# Side-chain replacements in a minibinder against a GNAT family acetyltransferase

A phenylalanine at the very end of the target chain marks one edge of the binding site on this GNAT family acetyltransferase from Bacteroidota. The site also includes several strands, a glycine-rich loop and parts of two helices. The binder has 65 residues and three helices. All complexes described here are computed models, and the binding outcomes are predictions drawn from them, not measurements.

Target sequence: MDIEQINEEKKGLFKAVEDGKVAGEMTYVWAGPDKLIIDHTEVSPDFSGKGVGKKLVLEAVQYARAKRVKILPLCPFAKSVFDKNPDLQDVLF

Starting binder sequence: DDDDDDDEELERINRRWNAATRELIEKVIELILEIVEREEEGGGDADEEIREILEYVQELLERFS

Folding the sequences together gives this model.
């Protein structure tokens, strides 16, 4: 499963793709140059139970680490991933 | 693996996801963006204000999601 990123000046998304099909998608908004608001996460029902949602959040964490920015998990699912995984707190706003 | 449990939680959240919840999140984003712009004008501690808003909205979304 590959995760693609489309990053624009004010917003972006991560898209999980497997076998040419979209498995899931996570959208975000930039709040200035140093804050990344995760606002929505969804997974295709055909890919349920495969950890796609968590993989999308982890990809955003990796991106935030590389860019030295903080994540604001407004999306309730993204918030739950941070709550359950304390080793991700280095990028948590 | 614990990853499977996370997908079940996402499905529960998305089943309760509706137009009102999305509108709330969009409004909160607009508010945070306005606070960030205001910091450029030298007003207040924007990070603390944003944290308070984020914590309140996260609690609200968890109670009604």
């Amino acid at each position: 499963m590959d995760i693609e990123q489309i990053n624009e000046e004010k917003k972006g998304l991560f898209k999980a793709v497997e076998d040419g099909k979209v498995a899931g998608e996570m959208t975000y908004v930039w709040a200035g140059p140093d804050k990344l608001i995760i606002d929505h996460t969804e997974v295709s029902p055909d890919f349920s139970g495969k950890g796609v949602g968590k993989k999308l959040v982890l990809e955003a964490v990796q991106y935030a680490r590389a860019k030295r920015v903080k994540i604001l998990p407004l999306c309730p699912f993204a918030k739950s991933v941070f709550d359950k995984n304390p080793d991700l707190q280095d990028v948590l706003f | 693996d614990d990853d499977d449990d996370d997908d079940e939680e996402l499905e529960r959240i998305n089943r309760r996801w509706n137009a009102a919840t999305r509108e709330l999140i969009e409004k909160v984003i607009e508010l945070i963006l306005e606070i960030v712009e205001r910091e450029e004008e030298g007003g207040g501690d924007a990070d603390e204000e944003i944290r308070e808003i984020l914590e309140y909205v996260q609690e609200l979304l968890e109670r009604f999601s």

Residues belong to the binder unless identified as the target's.

Round 1. In the presence of D3Q/D7I/N14D/R51V, predicted binding appears diminished, and the starting design is retained. D7 hydrogen-bonds to the backbone of target G49, K50, G51 and G53, whereas I7 offers only packing against target V43 and S48. D14 also loses the bond from N14 to the backbone of target T41. These polar losses are the likely cause, since position 3 remains peripheral and V51 still meets target F93.

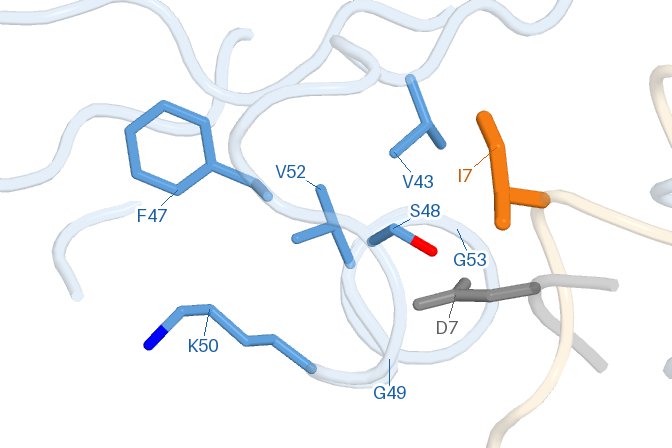
D7I, with the old side chain in gray, the new one in orange, and target residues including V43, S48, G49 and G53 in blue. Throughout, dashed lines are the polar contacts of just the one model drawn; the discussion ignores those that don't recur across predictions.

Round 2. L10N/W17M/V57A is flagged as probably tighter than the starting design in the prediction, and all three replacements are carried forward. L10 lies against target T41, E42, V43 and F77; N10 stays against T41 and F77 and adds hydrogen bonds to the backbone of target T41 and V43. Pairing an amide with these strand backbone groups plausibly outweighs the packing that M17 gives up at target P76 and A57 at target L74.

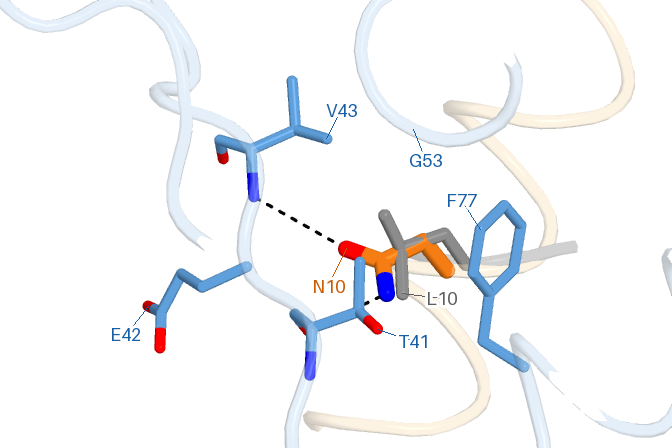
L10N beside target T41, E42, V43 and F77.

Round 3. It seems that E11D/I50L/R51Y/E62K, placed in the best design so far, is highly unfavorable to predicted binding. Beforehand, E11 hydrogen-bonds to target S48, I50 rests against target K35 and F93, and R51 both contacts that phenylalanine and bonds to its backbone. The variant cannot be placed reliably, so disruption around the target's C-terminus is only a possibility.

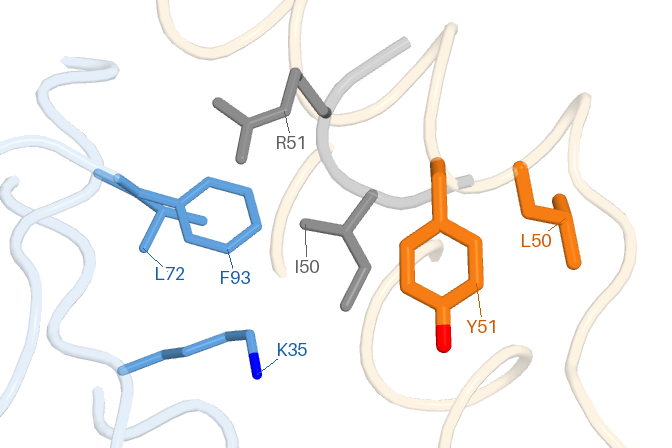
I50L/R51Y laid onto the earlier design's pose, with target K35, L72 and F93.

Round 4. The I32F/A57E variant is predicted to bind less strongly than the best design so far. F32 extends the contact with target I37 to L72 and L74, and E57 also reaches target L74. However, L54 loses that leucine, and Q58 loses its bond to the backbone of target P73. The larger side chains may displace helix 3, and a carboxylate is a poor partner for leucine.

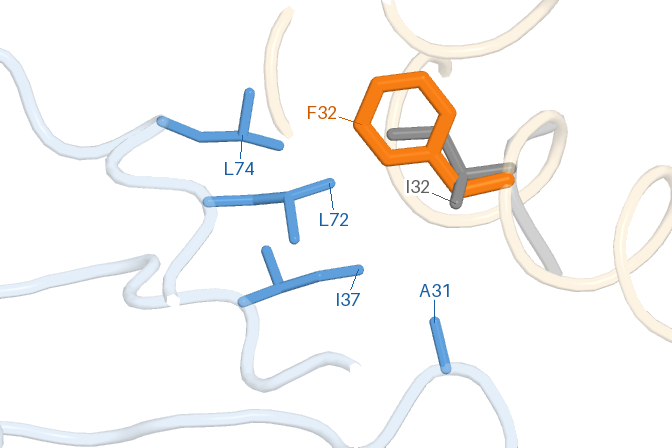
I32F beside target A31, I37, L72 and L74.

Round 5. The mutant D47Y/R51K/L61Q is classified by prediction as affinity-reducing. Y47 still meets target F93 but lacks the salt bridge from D47 to target K35. K51 preserves the contacts of arginine, while Q61 trades packing against target L74 for a bond to its backbone. The lost charge pair is a reasonable suspect, though it is not tested alone.

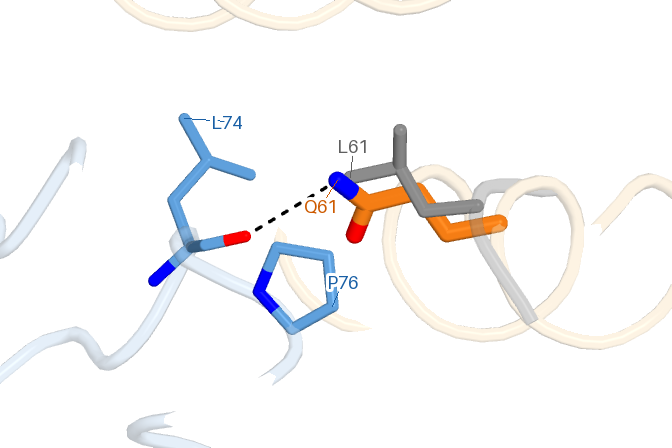
L61Q beside target L74 and P76.

Round 6. With D4E/E9R present, modelled binding appears enhanced, and both replacements are kept. E9 forms a salt bridge with target K84; R9 instead lies along target F77, S80 and K84 and hydrogen-bonds to the serine. This fit of a long side chain against the helix may compensate for the neighboring positive charges. E4 loses contact with target G49, D6 its salt bridge to target K84, and N10 its bond to target V43.

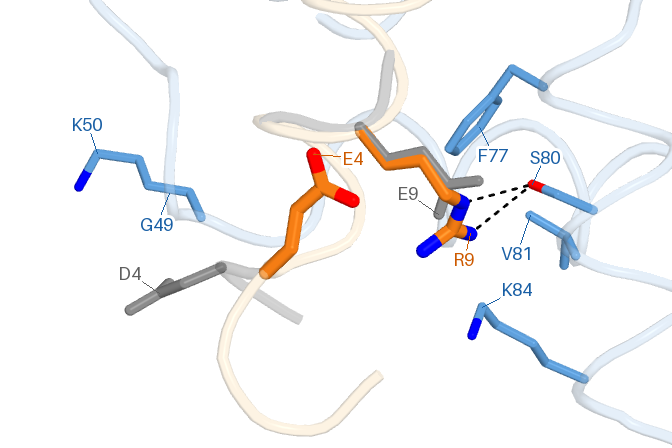
D4E/E9R with target G49, F77, S80 and K84.

Round 7. D5F/R9E is flagged as probably looser in the model than the best design so far. E9 recovers the salt bridge to target K84 but surrenders the arginine's packing and its bond to target S80. Position 5 only grazes the target before and after. Together with round 6, this reversal suggests that arginine suits position 9 better, although each comparison includes a second replacement.

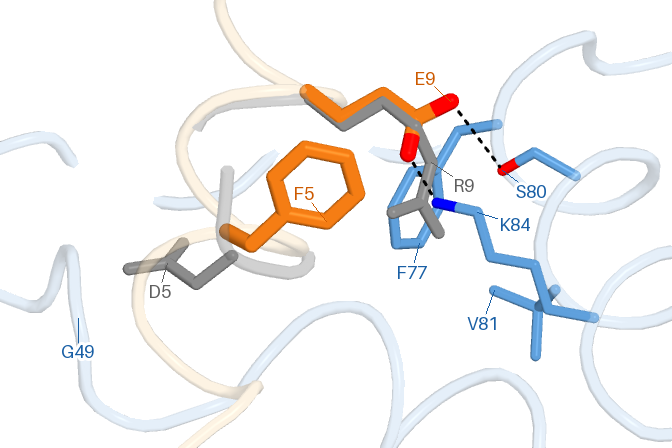
D5F/R9E with target G49, F77, S80 and K84.

Round 8. Placing D7I/R9L/N10F/I50D in the best design so far seems strongly unfavorable to computed binding. No dependable arrangement emerges, leaving the new contacts unknown. The replacements remove the side chains that hydrogen-bond to the target's glycine-rich loop, S80 and T41, and put a charge where I50 meets target F93. Any of these changes could contribute.

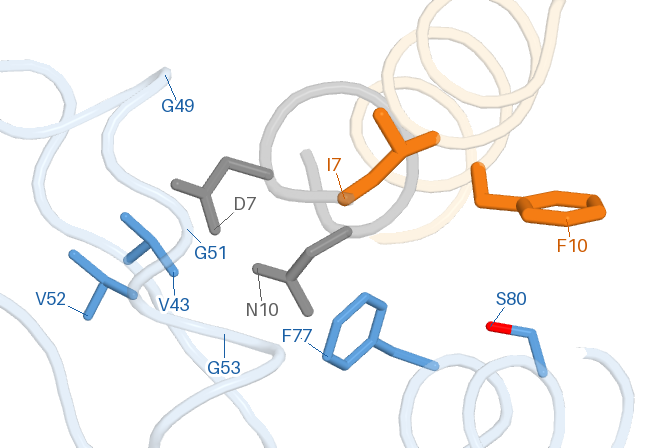
D7I/N10F laid onto the earlier design's pose, with target V43, G49, G51, G53 and F77.

Round 9. The D7L/I29L/D47V/L54Y variant is expected to bind far less strongly than the best design so far. Its position on the target is uncertain. Leucine cannot reproduce the hydrogen bonds of D7, nor valine the salt bridge of D47. The other replacements reshape side chains that cover the target's nonpolar patch of V29, I37, L72 and L74, which may add to the cost.

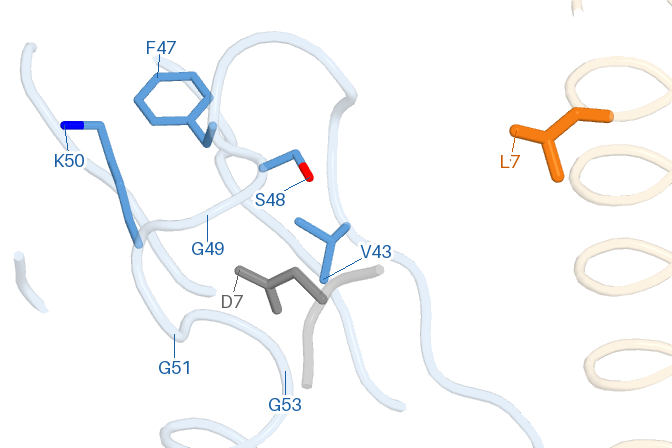
D7L laid onto the earlier design's pose, with target V43, S48, G49, G51 and G53.

Round 10. The mutant D6M/R51W is classed as sharply affinity-reducing in the prediction. D6 originally sits against target K54 and F77, and R51 against target F93. The variant yields no trustworthy complex. Losing an acid near a lysine could matter, as could a bulky ring beside the target's C-terminus.

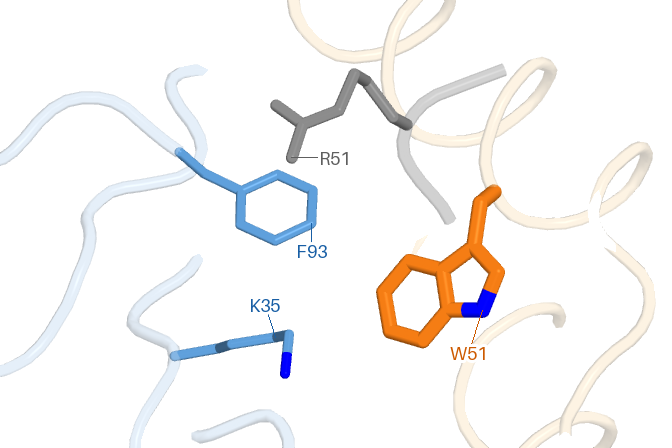
R51W laid onto the earlier design's pose, with target K35 and F93.

Round 11. In the presence of D7E/R51Y/A57I, predicted binding appears greatly diminished. The binder shifts: E7 and I57 make no lasting contact, D6 leaves target K54 and F77, and R9 also leaves that phenylalanine. Y51 still meets target F93 but without the backbone bond. Glutamate keeps the charge of D7, so its disengagement suggests that the glycine-rich loop also selects for side-chain length.

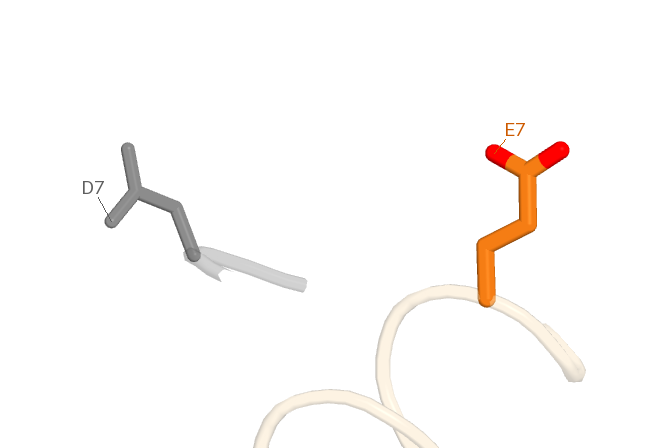
D7E, with the old binder laid onto the new pose and no target residue near enough to draw.

Round 12. L54A/L61H is flagged by prediction as probably much looser than the best design so far. L54 spans target L72 and L74, but A54 reaches only the former. Position 61 moves from target L74 to P76, and I25 also loses that leucine. Uncovering target L74 is a plausible cause, and a new bond from R22 to target H40 evidently does not compensate.

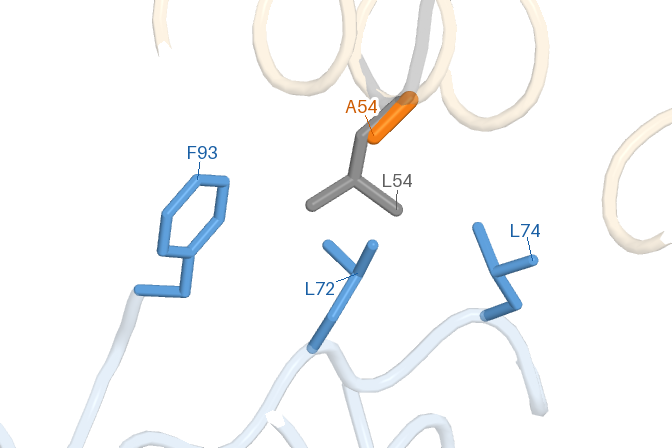
L54A beside target L72, L74 and F93.

Round 13. It seems that I25F/R51Y is very unfavorable to modelled binding when added to the best design so far. Aromatic rings replace the side chains that meet target L74 and F93, respectively, and the resulting complex is too uncertain to interpret. Every variant so far with an aromatic residue at position 51 fares much worse, although none carries that replacement alone.

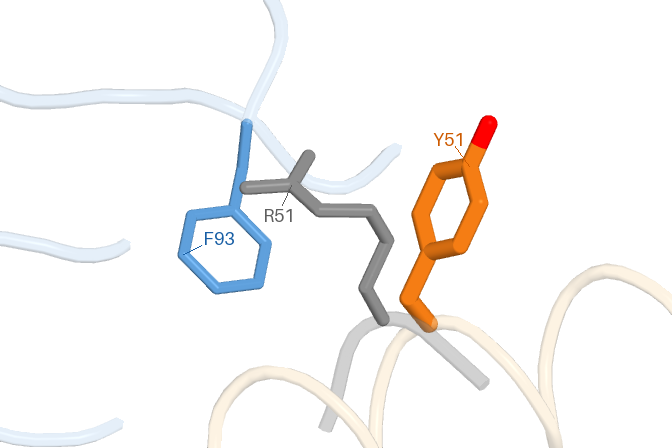
R51Y beside target F93.

Round 14. The V28T/G44P/E55A/S65V variant is predicted to bind more strongly than the best design so far, and all four replacements are adopted. V65 gains a nonpolar contact with target P76, where serine has no steady partner. T28 keeps the contact with target L74, while P44 and A55 remain off the interface. E62 gains a salt bridge to target K79, though near the like-charged target D83; R9 loses target F77, and R51 loses its backbone bond. The new contacts may explain the gain, as might a loop stiffened by proline.

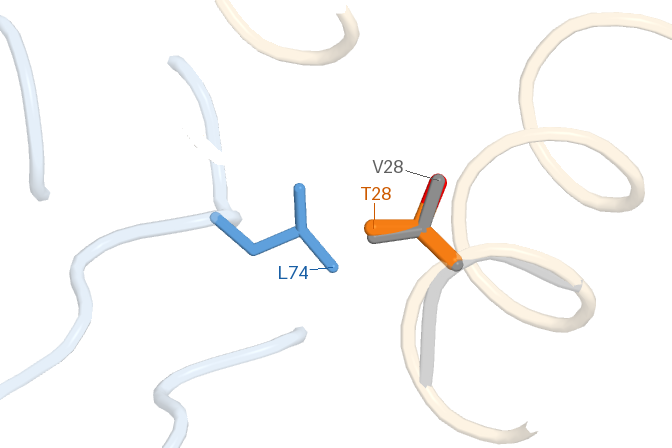
V28T beside target L74.

Round 15. The mutant D7E/R9Y/N10R/L33R has a predicted classification of affinity-reducing. E7 merely brushes target S48, Y9 and R10 hold no steady contact, and D6 and I13 lose packing. R33 gives up target V29 but bonds to the backbone of target K10 and W30. Those bonds apparently cannot offset the release of much of helix 1.

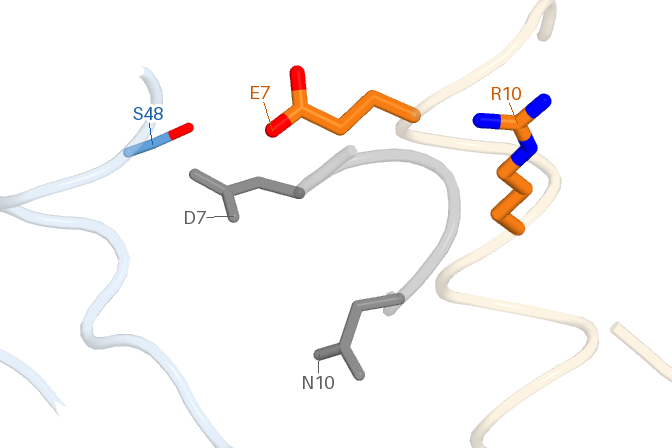
D7E/N10R near target S48, with the old binder laid onto the new pose.

Round 16. With L60I/F64Y present, predicted binding appears essentially unaffected, and the replacements are not adopted. Neither position engages the target steadily before or after, consistent with tolerance of conservative changes off the interface. Elsewhere, R9 regains target F77 and E62 loses its salt bridge to target K79.

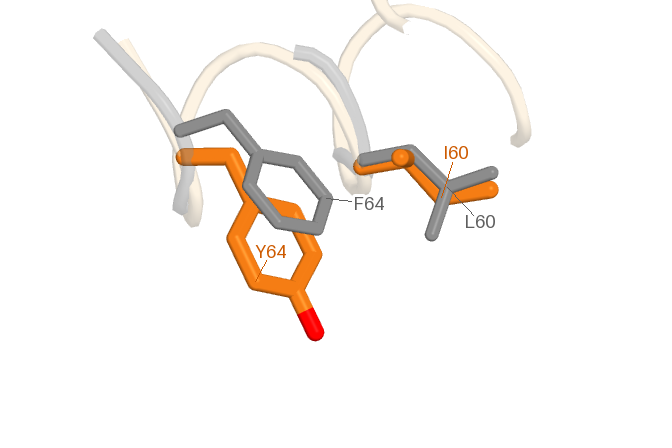
L60I/F64Y, with no target residue near enough to draw.

The best design overall comes from round 14 and carries D4E/E9R/L10N/W17M/V28T/G44P/E55A/V57A/S65V. It is predicted to bind far better than the starting design, and its interface is modelled with confidence.

Final binder sequence: DDDEDDDERNERINRRMNAATRELIEKTIELILEIVEREEEGGPDADEEIREILAYAQELLERFV

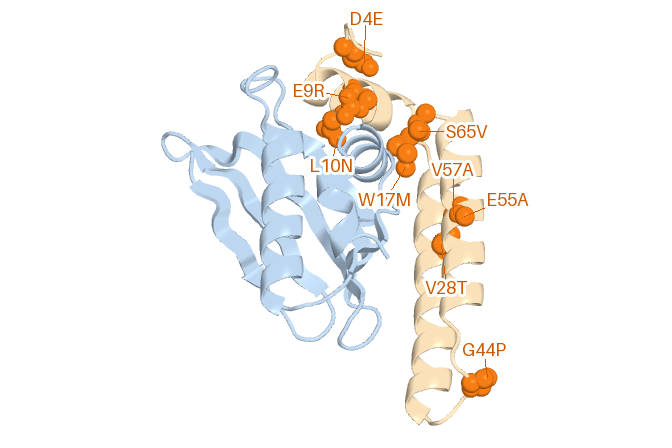
The final complex, with the target in pale blue, the binder in pale orange, and side chains that differ from the start as orange spheres.

On helix 1, the predictions favor short polar side chains that bond to the target backbone: aspartate at position 7 for the glycine-rich loop, and asparagines at positions 10 and 14 for the strand around target T41. Arginine appears preferable to glutamate at position 9, beside target S80 and K84, while I13 covers target P76 and F77.

On helices 2 and 3, they favor mostly aliphatic side chains. I25, T28, I29 and L54 surround target L74, and I32, L33 and V36 cover the adjoining strands. L61 and the terminal V65 meet target P76. D47, I50 and R51 gather around target F93, with the aspartate also pairing with target K35.

The predictions disfavor nonpolar or longer residues at position 7, bulky ones at position 10, aromatic rings at position 51, loss of the acid at position 47, and shortening of L54. Because every round combines replacements, these preferences are inferences from contacts and recurring patterns, not isolated effects.